The binder described here covers a compact patch on a sulfurtransferase from *Thiogranum longum*; the sequence used may be one domain of the protein. The patch begins on a target helix with Tyr53, Lys56 and Tyr57, runs through the loop from His58 to Ser62, and continues into the next helix at Arg65 and His68. Beside it lies a second helical stretch with Glu99, Ala100 and Tyr103. The surface therefore mixes aromatic rings, positive charge near Arg65 and negative charge at Glu99.

The binder is a small three-helix protein. Helix 3 supplies most of the contact, while helix 1 and the loop before helix 3 reach His58 and Tyr57. Structures and outcomes alike are computed: every effect is read from a model's scoring of the predicted interface, and no experiment has confirmed any of them.

Target sequence: MGQQLRNVPRDESGLLCDPHDWTPELARELAREDGIEELSEEHWRLIESLRNYYAKYHVPPSSTRICHDTHLTAEATHHLFPNCLEAWRIAGLPDPGEEAKAYLSAE

Starting binder sequence: SDGGDLKEQIKEARKIKDRLFEGVKKGKYKSTEEFLDYFREEFKKIYPDIDDEDLEELAIIYARLVFIRLLNQ

Modelled complex:
Amino acid sequence: MGQQLRNVPRDESGLLCDPHDWTPELARELAREDGIEELSEEHWRLIESLRNYYAKYHVPPSSTRICHDTHLTAEATHHLFPNCLEAWRIAGLPDPGEEAKAYLSAE
Amino acid sequence: SDGGDLKEQIKEARKIKDRLFEGVKKGKYKSTEEFLDYFREEFKKIYPDIDDEDLEELAIIYARLVFIRLLNQ
């Protein structure tokens, strides 16, 4: 519910300060900020792909890697989220650095 | 687990990016491949079990991040 999001620290870009605060319920609340009322199975596959890759390497994956890992086309991924930075935010991942934010935003 | 300490790995990866950035500014690398070789060697020190496909993809990602920083100068 909306109280969860209000109580979780976020930086100036809206990214979670601590990725350990993330829950599936928080992801739904973050998604609603972007007008995504429900997270489909495809949304969850992409979110999980981002979180798994981050857990290993601490940077965003390429769109090619995301498509490979999720079995989604590039076109399908673009229909799921407004841009890759918002997917990162909804995945509850922390500030990846200014260059990575620019990379994610430039979809 | 805590064996790689997420915080410590992030710090070490950011140091590699900073060193790559400074090296490019100083003209250290004679070719793109020399830059990528340096990255591969340094990144494997942090992630010794990384598979080759991921390492190659990360080399490209880090090159893009360094280039973005250069453009922002």

The starting design is the first current lead. Each variant is compared with the lead of its moment.

## p.Ile61Val

Ile61 sits in the binder's helix 3 and rests against Pro61 of the target loop. The swap to valine trims the side chain but keeps it greasy.

The variant comes out level with the current lead in the prediction, so the lead stays as it is. Val61 now lies against the target's Ser62 instead of Pro61, and the binder's Tyr47 picks up contact with Tyr57. The likely reason for so little change is that valine is nearly the same size and just as nonpolar.

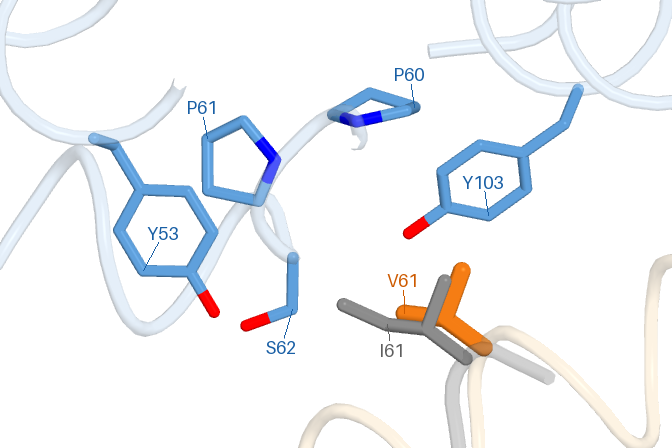
p.Ile61Val, with the old side chain in gray, the new one in orange and target residues including Pro61 and Ser62 in blue. In every panel, a dashed line is a polar contact in that particular model; the text goes by what most predictions agree on, which may be fewer bonds.

## p.Ile50Arg

Ile50 lies in the loop leading into helix 3, where it packs against the target's Tyr57. The swap puts a long, positively charged side chain there.

In the prediction this variant neither gains nor loses ground, and it is not carried forward. Arg50 hydrogen-bonds to the backbone of the target's Lys56, and the binder's Glu57 now touches Tyr53 and Tyr57. In exchange, Asp54 loses its salt bridge with Arg65, Glu57 leaves Arg65, and Leu58 leaves Tyr53. New polar contact probably offsets the lost packing and charge pairing.

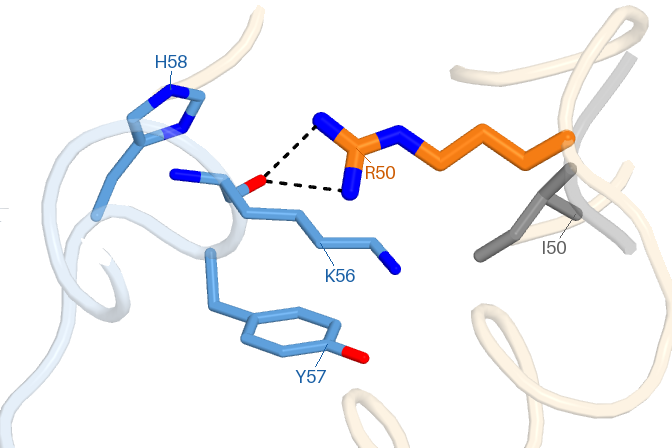
p.Ile50Arg beside target residues Lys56, Tyr57 and His58, with the old binder laid onto the new pose.

## p.Gln9Leu

Gln9 is on helix 1, at the edge of the interface, with only a light touch on the target's His58. The swap replaces its polar amide with a greasy side chain of similar length.

This one comes out behind the current lead in the prediction, and the lead is kept. The model does not settle on a dependable placement for Leu9 against the target. With so little contact before and none to rely on after, the contacts do not explain the drop.

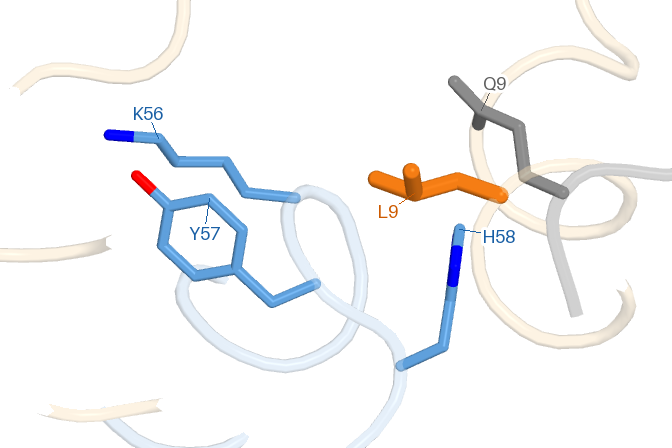
p.Gln9Leu near target residues Lys56, Tyr57 and His58, with the variant laid onto the earlier design's pose.

## p.Glu57Asp

Glu57 sits in helix 3, facing the target's Ser62 and Arg65. It hydrogen-bonds to Ser62, including its backbone, and forms a salt bridge with Arg65. The swap keeps the negative charge on a shorter side chain.

The variant comes out far ahead in the prediction and becomes the current lead. Asp57 hydrogen-bonds to Tyr53 as well as Ser62, still reaches the Ser62 backbone, and packs against Arg65. Nearby, Tyr47 gives up its hydrogen bond to His58 but packs on Tyr57, the backbone of Leu58 hydrogen-bonds to Tyr53, and Ile61 meets Ser62. Arg69 loses its salt bridge with Glu99. The shorter acid probably fits better between Tyr53 and Ser62 while keeping its charge near Arg65.

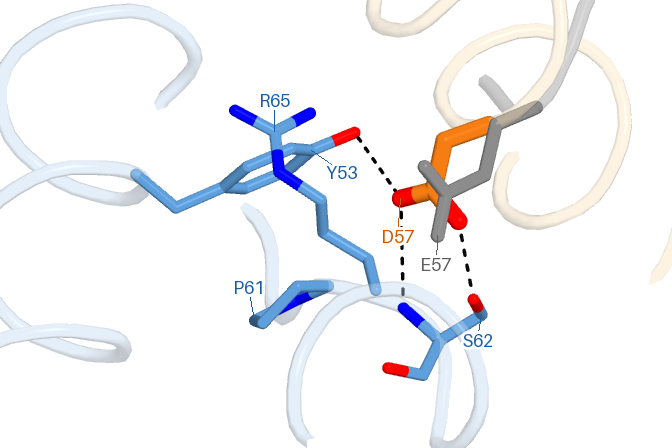
p.Glu57Asp among target residues Tyr53, Pro61, Ser62 and Arg65.

## p.Glu53Pro

Glu53 stands at the start of helix 3. It hydrogen-bonds to the target's His68 but also lies near Asp69, another negative charge. The swap brings in a compact, uncharged ring.

Set against the current lead, the variant comes out behind in the prediction and is dropped. Pro53 makes only a faint contact with the target's Arg65, and the backbone of the binder's Leu58 no longer hydrogen-bonds to Tyr53. The probable cause is size: proline is too short to replace the lost contact with His68.

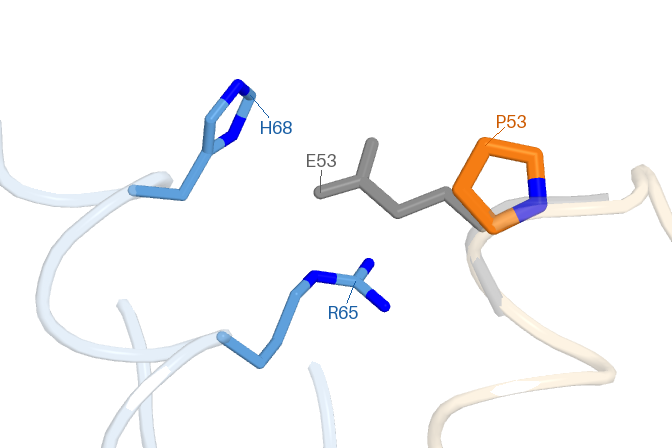
p.Glu53Pro near target residues Arg65 and His68.

## p.Glu53Met

The same helix 3 position is tried with methionine, which is long, flexible and uncharged. As before, the residue it replaces hydrogen-bonds to the target's His68 and sits close to Asp69.

The variant comes out even with the current lead in the prediction, so Glu53 stays for now. Met53 packs against Arg65 and His68. Its length probably makes up in nonpolar contact for the lost hydrogen bond, and it removes the clash of like charges with Asp69.

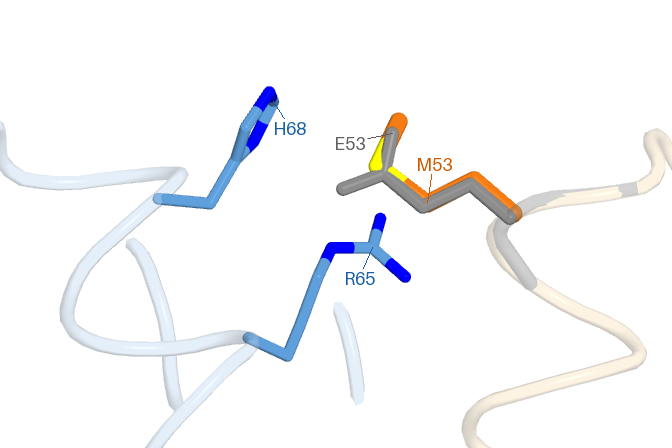
p.Glu53Met against target residues Arg65 and His68.

## p.Lys17Tyr/p.Glu53Met

Here the methionine swap returns together with one on helix 1. Lys17 makes slight contact with the target's Glu99, and tyrosine replaces its positive charge with an aromatic ring. Glu53 has the same contacts as before.

The pair comes out ahead in the prediction, and both swaps enter the current lead. Tyr17 touches Glu99 as lightly as Lys17 did, while Met53 packs on His68. The binder's Tyr47 gains a hydrogen bond to the backbone of Lys56, and the Leu58 backbone loses its bond to Tyr53. Methionine alone came out level, so the gain may depend on Tyr17 or on the combination; Tyr17 has not been tested by itself, and its contacts do not settle the matter.

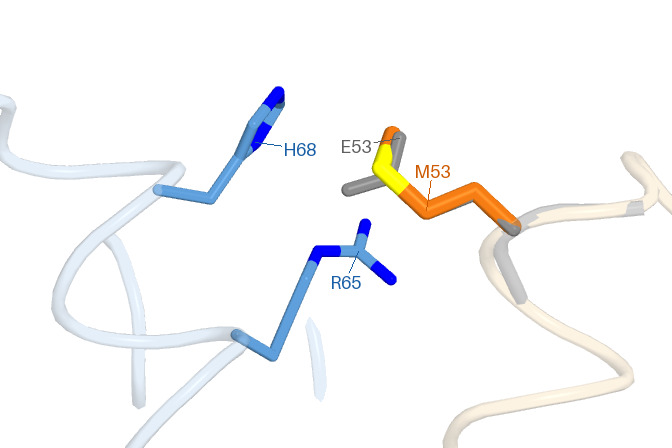
The p.Glu53Met part of p.Lys17Tyr/p.Glu53Met, with target residues Arg65 and His68.

## p.Asp54Leu

Asp54, near the start of helix 3, hydrogen-bonds to the target's Tyr57, packs against it, and forms a salt bridge with Arg65. Leucine is of similar size but carries no charge.

The variant comes out far behind the current lead in the prediction. Leu54 does pack on Tyr53, Tyr57 and Arg65, Leu6 reaches Lys56, and Asp57 forms a salt bridge with Arg65. However, Tyr47 loses its bond to the Lys56 backbone, Ile50 leaves Tyr57, and Asp57 loses its hydrogen bond to Tyr53. The likely problem is that greasy contact cannot replace a negative charge beside Arg65.

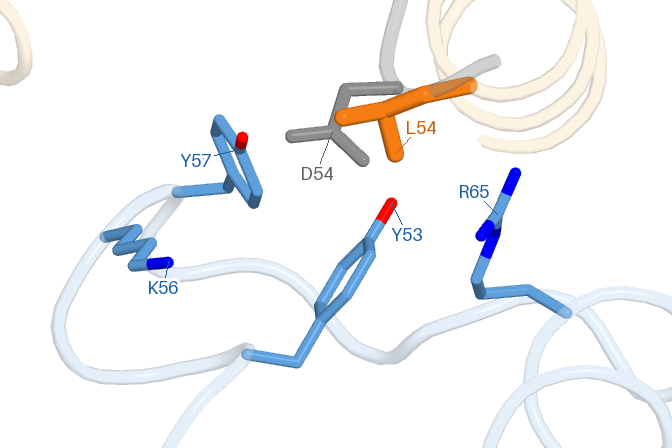
p.Asp54Leu with target residues Tyr53, Lys56, Tyr57 and Arg65.

## p.Asp57Ser

Asp57 of helix 3 holds the target's Tyr53 and Ser62 through hydrogen bonds and packs against Arg65. Serine is smaller and can still hydrogen-bond, but has no charge.

In the prediction the variant comes out behind, and Asp57 stays in the current lead. Ser57 keeps its hydrogen bonds to Tyr53 and to the Ser62 backbone, yet loses its contact with the Ser62 side chain. The backbones of Asp54 and Leu58 now hydrogen-bond to Tyr53, Asp54 also packs there, and Tyr47 lets go of the Lys56 backbone. The missing negative charge near Arg65 probably costs more than these new bonds return.

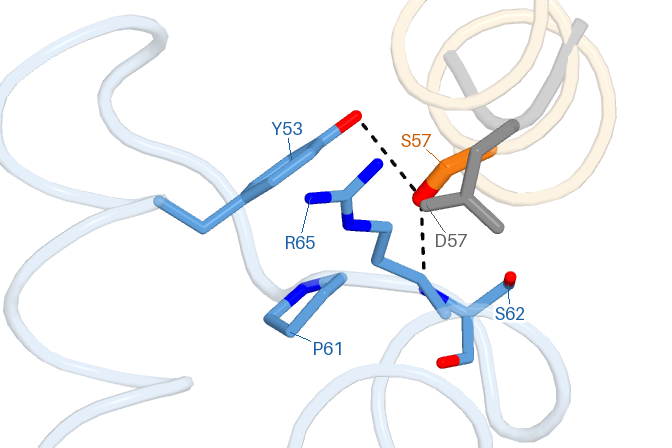
p.Asp57Ser among target residues Tyr53, Pro61, Ser62 and Arg65.

## p.Leu58Phe

Leu58 sits in the middle of the helix 3 contact, packed between the target's Tyr53 and Tyr57. Phenylalanine is also nonpolar, but it is bulkier and aromatic.

The variant comes out well behind the current lead in the prediction. Phe58 stays on Tyr57 but trades Tyr53 for Val59. Around it, Asp57 no longer packs on Tyr53, Ile61 leaves Val59, and Tyr47 loses its bond to the Lys56 backbone. The larger ring is probably too big for this spot and disturbs its neighbors.

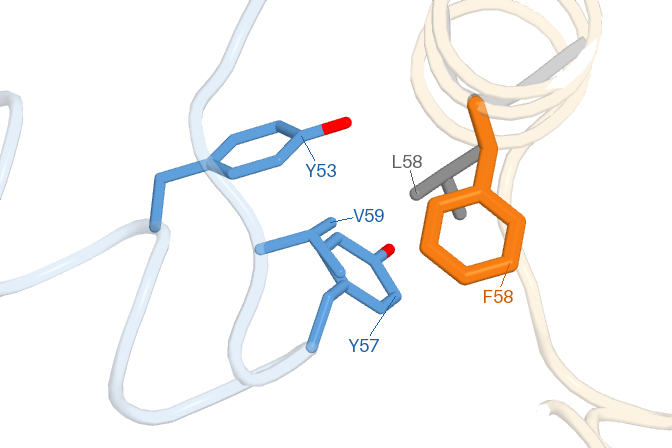
p.Leu58Phe with target residues Tyr53, Tyr57 and Val59.

## p.Arg69Ala

Arg69 lies near the end of helix 3 and packs along the target's Glu99. The swap to alanine removes nearly all of the side chain, along with its charge.

Against the current lead, this variant comes out far behind in the prediction. The model gives no reliable position for Ala69 at the interface. A likely reason is the loss of the positive charge facing Glu99.

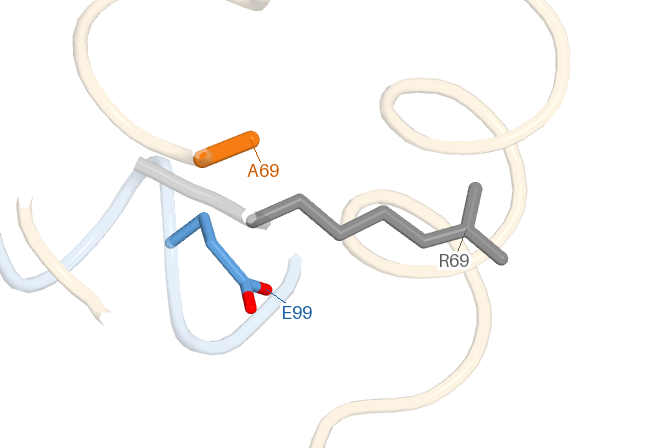
p.Arg69Ala near target residue Glu99.

## p.Asp54Ser

Asp54 of helix 3 is swapped again, this time for a small polar residue. In the current lead it hydrogen-bonds to and packs on the target's Tyr57 and pairs with Arg65.

The prediction places the variant far behind, and Asp54 is retained. No trustworthy placement emerges for Ser54. Serine is polar but uncharged, so the missing charge opposite Arg65 is again the probable cause, as with leucine here.

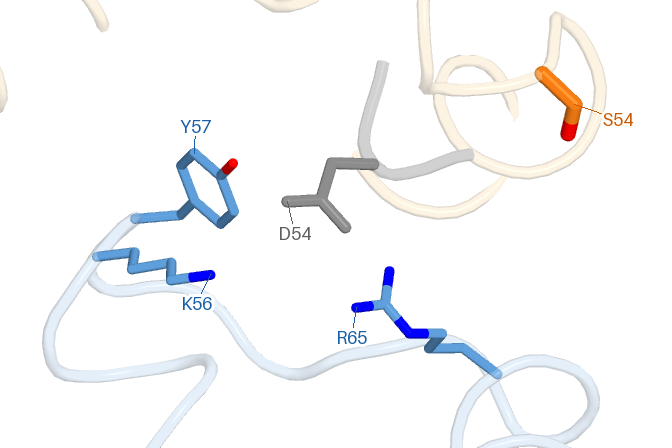
p.Asp54Ser by target residues Lys56, Tyr57 and Arg65, with the variant laid onto the earlier design's pose.

## p.Tyr62Glu/p.Arg64His

Both swaps fall in helix 3. Tyr62 packs on the target's Val59, and Arg64 packs on Tyr103. Glutamate brings charge in place of a ring; histidine is shorter than arginine.

Together they come out far behind the current lead in the prediction. Glu62 finds no lasting contact with the target, His64 remains on Tyr103, and Ile61 loses Val59. A charged side chain is probably a poor match for nonpolar Val59, but the swaps are not separated, so neither can be given the blame.

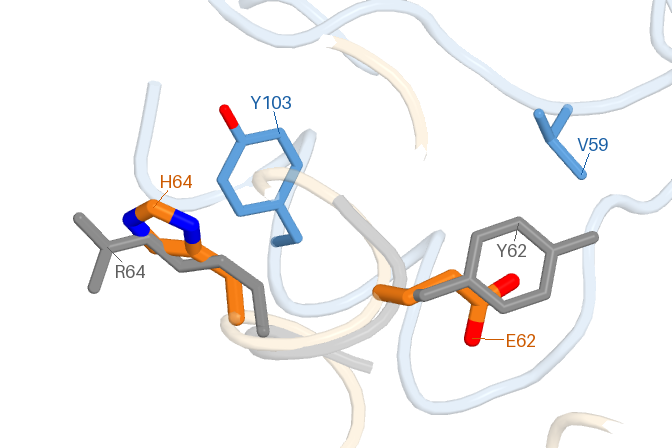
p.Tyr62Glu/p.Arg64His with target residues Val59 and Tyr103.

## p.Asp57Asn/p.Arg64Ile

Asp57 hydrogen-bonds to the target's Tyr53 and Ser62, and Arg64 packs on Tyr103, both from helix 3. Asparagine keeps the size of aspartate without its charge; isoleucine is greasy and uncharged.

This pair, too, comes out far behind in the prediction, and the current lead stands. Asn57 still hydrogen-bonds to Ser62 and packs on Arg65 but loses Tyr53 and the Ser62 backbone. Ile64 stays on Tyr103, while Tyr47 loses its bond to the Lys56 backbone. Loss of charge at position 57 may contribute, though the share of each swap is unknown.

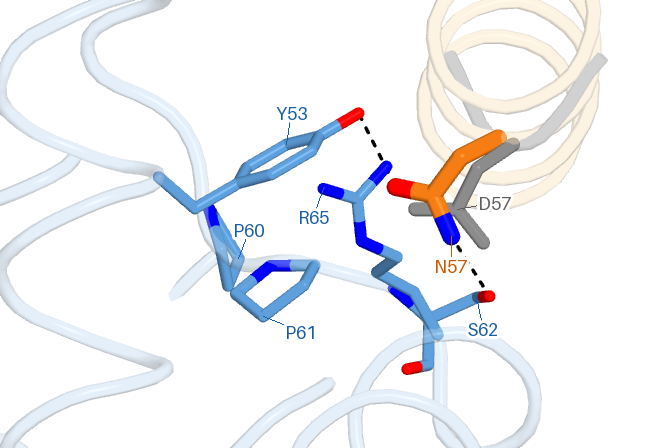
The p.Asp57Asn part of p.Asp57Asn/p.Arg64Ile, with target residues including Tyr53, Ser62 and Arg65.

## p.Arg69Phe

At the end of helix 3, Arg69 again gives way, now to a large aromatic residue. It packs on the target's Glu99 in the current lead.

The variant comes out far behind in the prediction. Phe69 still packs on Glu99, and Tyr47 loses its hydrogen bond to the Lys56 backbone. Bulk alone seems not to be enough: a neutral ring cannot balance the negative charge of Glu99.

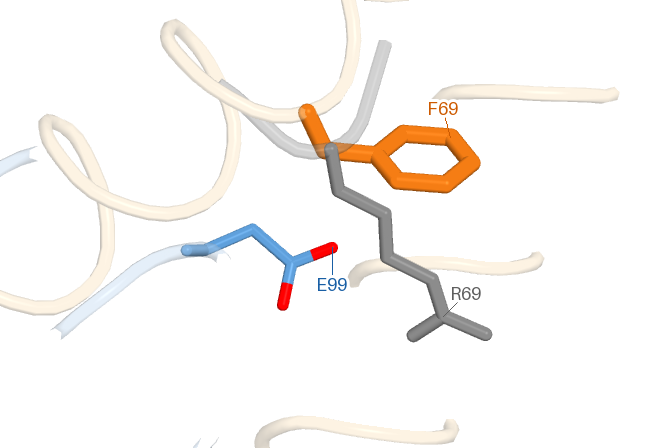
p.Arg69Phe against target residue Glu99.

## p.Ile10Leu/p.Asp57Ser

Ile10 on helix 1 packs on the target's His58, and leucine is a close relative of the same size. The other swap is the serine already seen at position 57, replacing the aspartate that holds Tyr53 and Ser62.

The variant comes out behind the current lead in the prediction, by a margin like that of serine alone. Leu10 remains on His58, and Ser57 behaves as before, without the Ser62 side chain. The Asp54 and Leu58 backbones bond to Tyr53, Ile60 meets Ser62, and Tyr47 leaves the Lys56 backbone. The lost charge at position 57 probably still weighs, and Leu10 does not visibly make up for it.

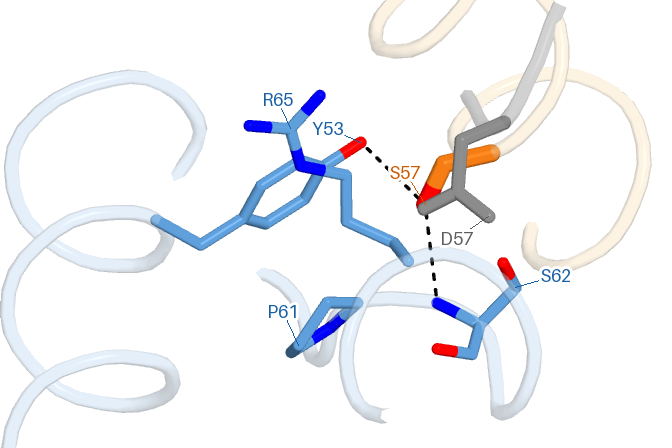
The p.Asp57Ser part of p.Ile10Leu/p.Asp57Ser, with target residues Tyr53, Pro61, Ser62 and Arg65.

## p.Leu65Gln

Leu65 is on helix 3, packed against the target's Glu99 and Ala100. Glutamine is similar in length but polar.

The prediction has this variant far behind, so Leu65 remains in the current lead. Gln65 keeps Glu99 but loses Ala100, while Ile61 gains contact with Tyr53. A polar amide is probably a poor partner for the small, nonpolar Ala100.

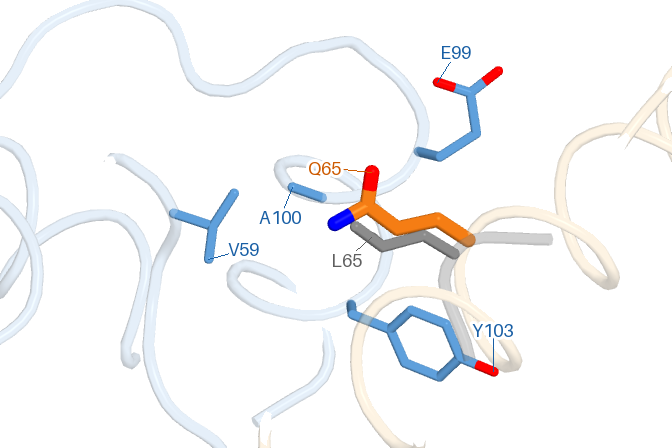
p.Leu65Gln with target residues Val59, Glu99, Ala100 and Tyr103.

## p.Arg69Ile

Arg69, packed on the target's Glu99 from helix 3, is now swapped for a branched, nonpolar side chain.

Once more the variant comes out far behind the current lead in the prediction. Ile69 still packs on Glu99, so contact is not what is missing. As with alanine and phenylalanine, the likely loss is the positive charge.

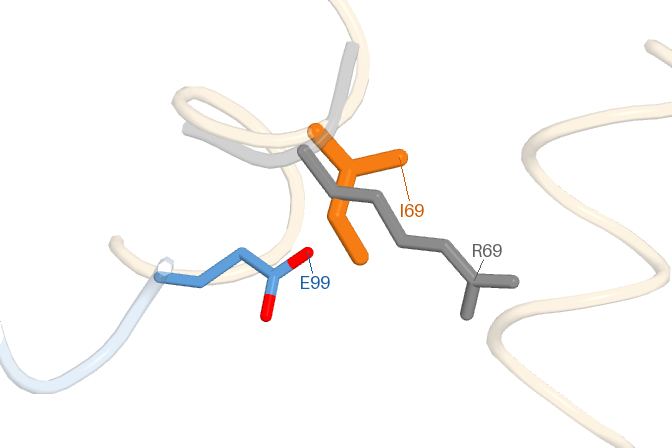
p.Arg69Ile beside target residue Glu99.

## p.Ile16Leu

Ile16 sits on helix 1 without steady contact with the target. Leucine has the same size and greasy character, with its branch in a different place.

The variant comes out ahead in the prediction and becomes the current lead. Leu16 does not touch the target steadily either; the recorded change is that Ile10, on the same helix, now packs on Tyr57. An indirect effect through helix 1 is possible, but the contacts do not really explain the gain.

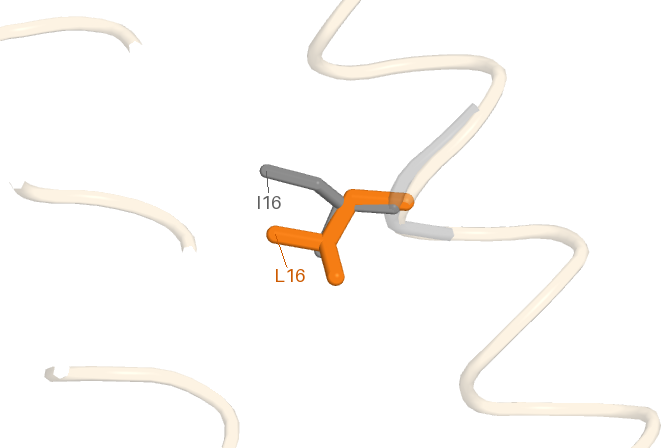
p.Ile16Leu on helix 1, with no target residue close enough to be drawn.

## The overall best

The last lead is the overall best. It carries p.Ile16Leu/p.Lys17Tyr/p.Glu53Met/p.Glu57Asp and comes out far ahead of the starting design in the prediction.

Final binder sequence: SDGGDLKEQIKEARKLYDRLFEGVKKGKYKSTEEFLDYFREEFKKIYPDIDDMDLEDLAIIYARLVFIRLLNQ

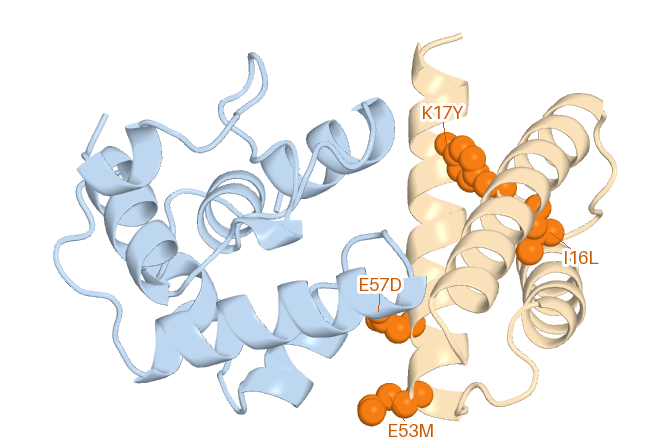
The whole final complex, with the target in pale blue, the binder in pale orange and the side chains that differ from the start as orange spheres.

## What this target wants from a binder

The predictions favor a helix 3 that matches charge at each end of the patch. Near the target's Arg65, positions 54 and 57 want aspartate. At 54, neither leucine nor serine will do; at 57, aspartate is favored over the longer glutamate and over serine, and asparagine also fares badly, though only alongside a swap at 64. At the other end, position 69 wants arginine facing Glu99, since small, aromatic and branched neutral replacements all fall far behind.

Between these charges, the predictions favor well-sized nonpolar side chains. Leucine suits position 58 against Tyr53 and Tyr57, where phenylalanine does not, and position 65 beside Ala100, where glutamine does not. Position 61 accepts isoleucine or valine. Tyr62 and Arg64 are best left alone until their swaps are tested apart.

The edges are more forgiving. Position 53 takes methionine against His68 but not proline, and position 50 tolerated arginine in the starting design. Leucine at position 9 is best avoided, for reasons that stay unclear. The benefits of Tyr17, seen only with Met53, and of Leu16, which lacks steady target contact, are worth keeping but not yet worth generalizing.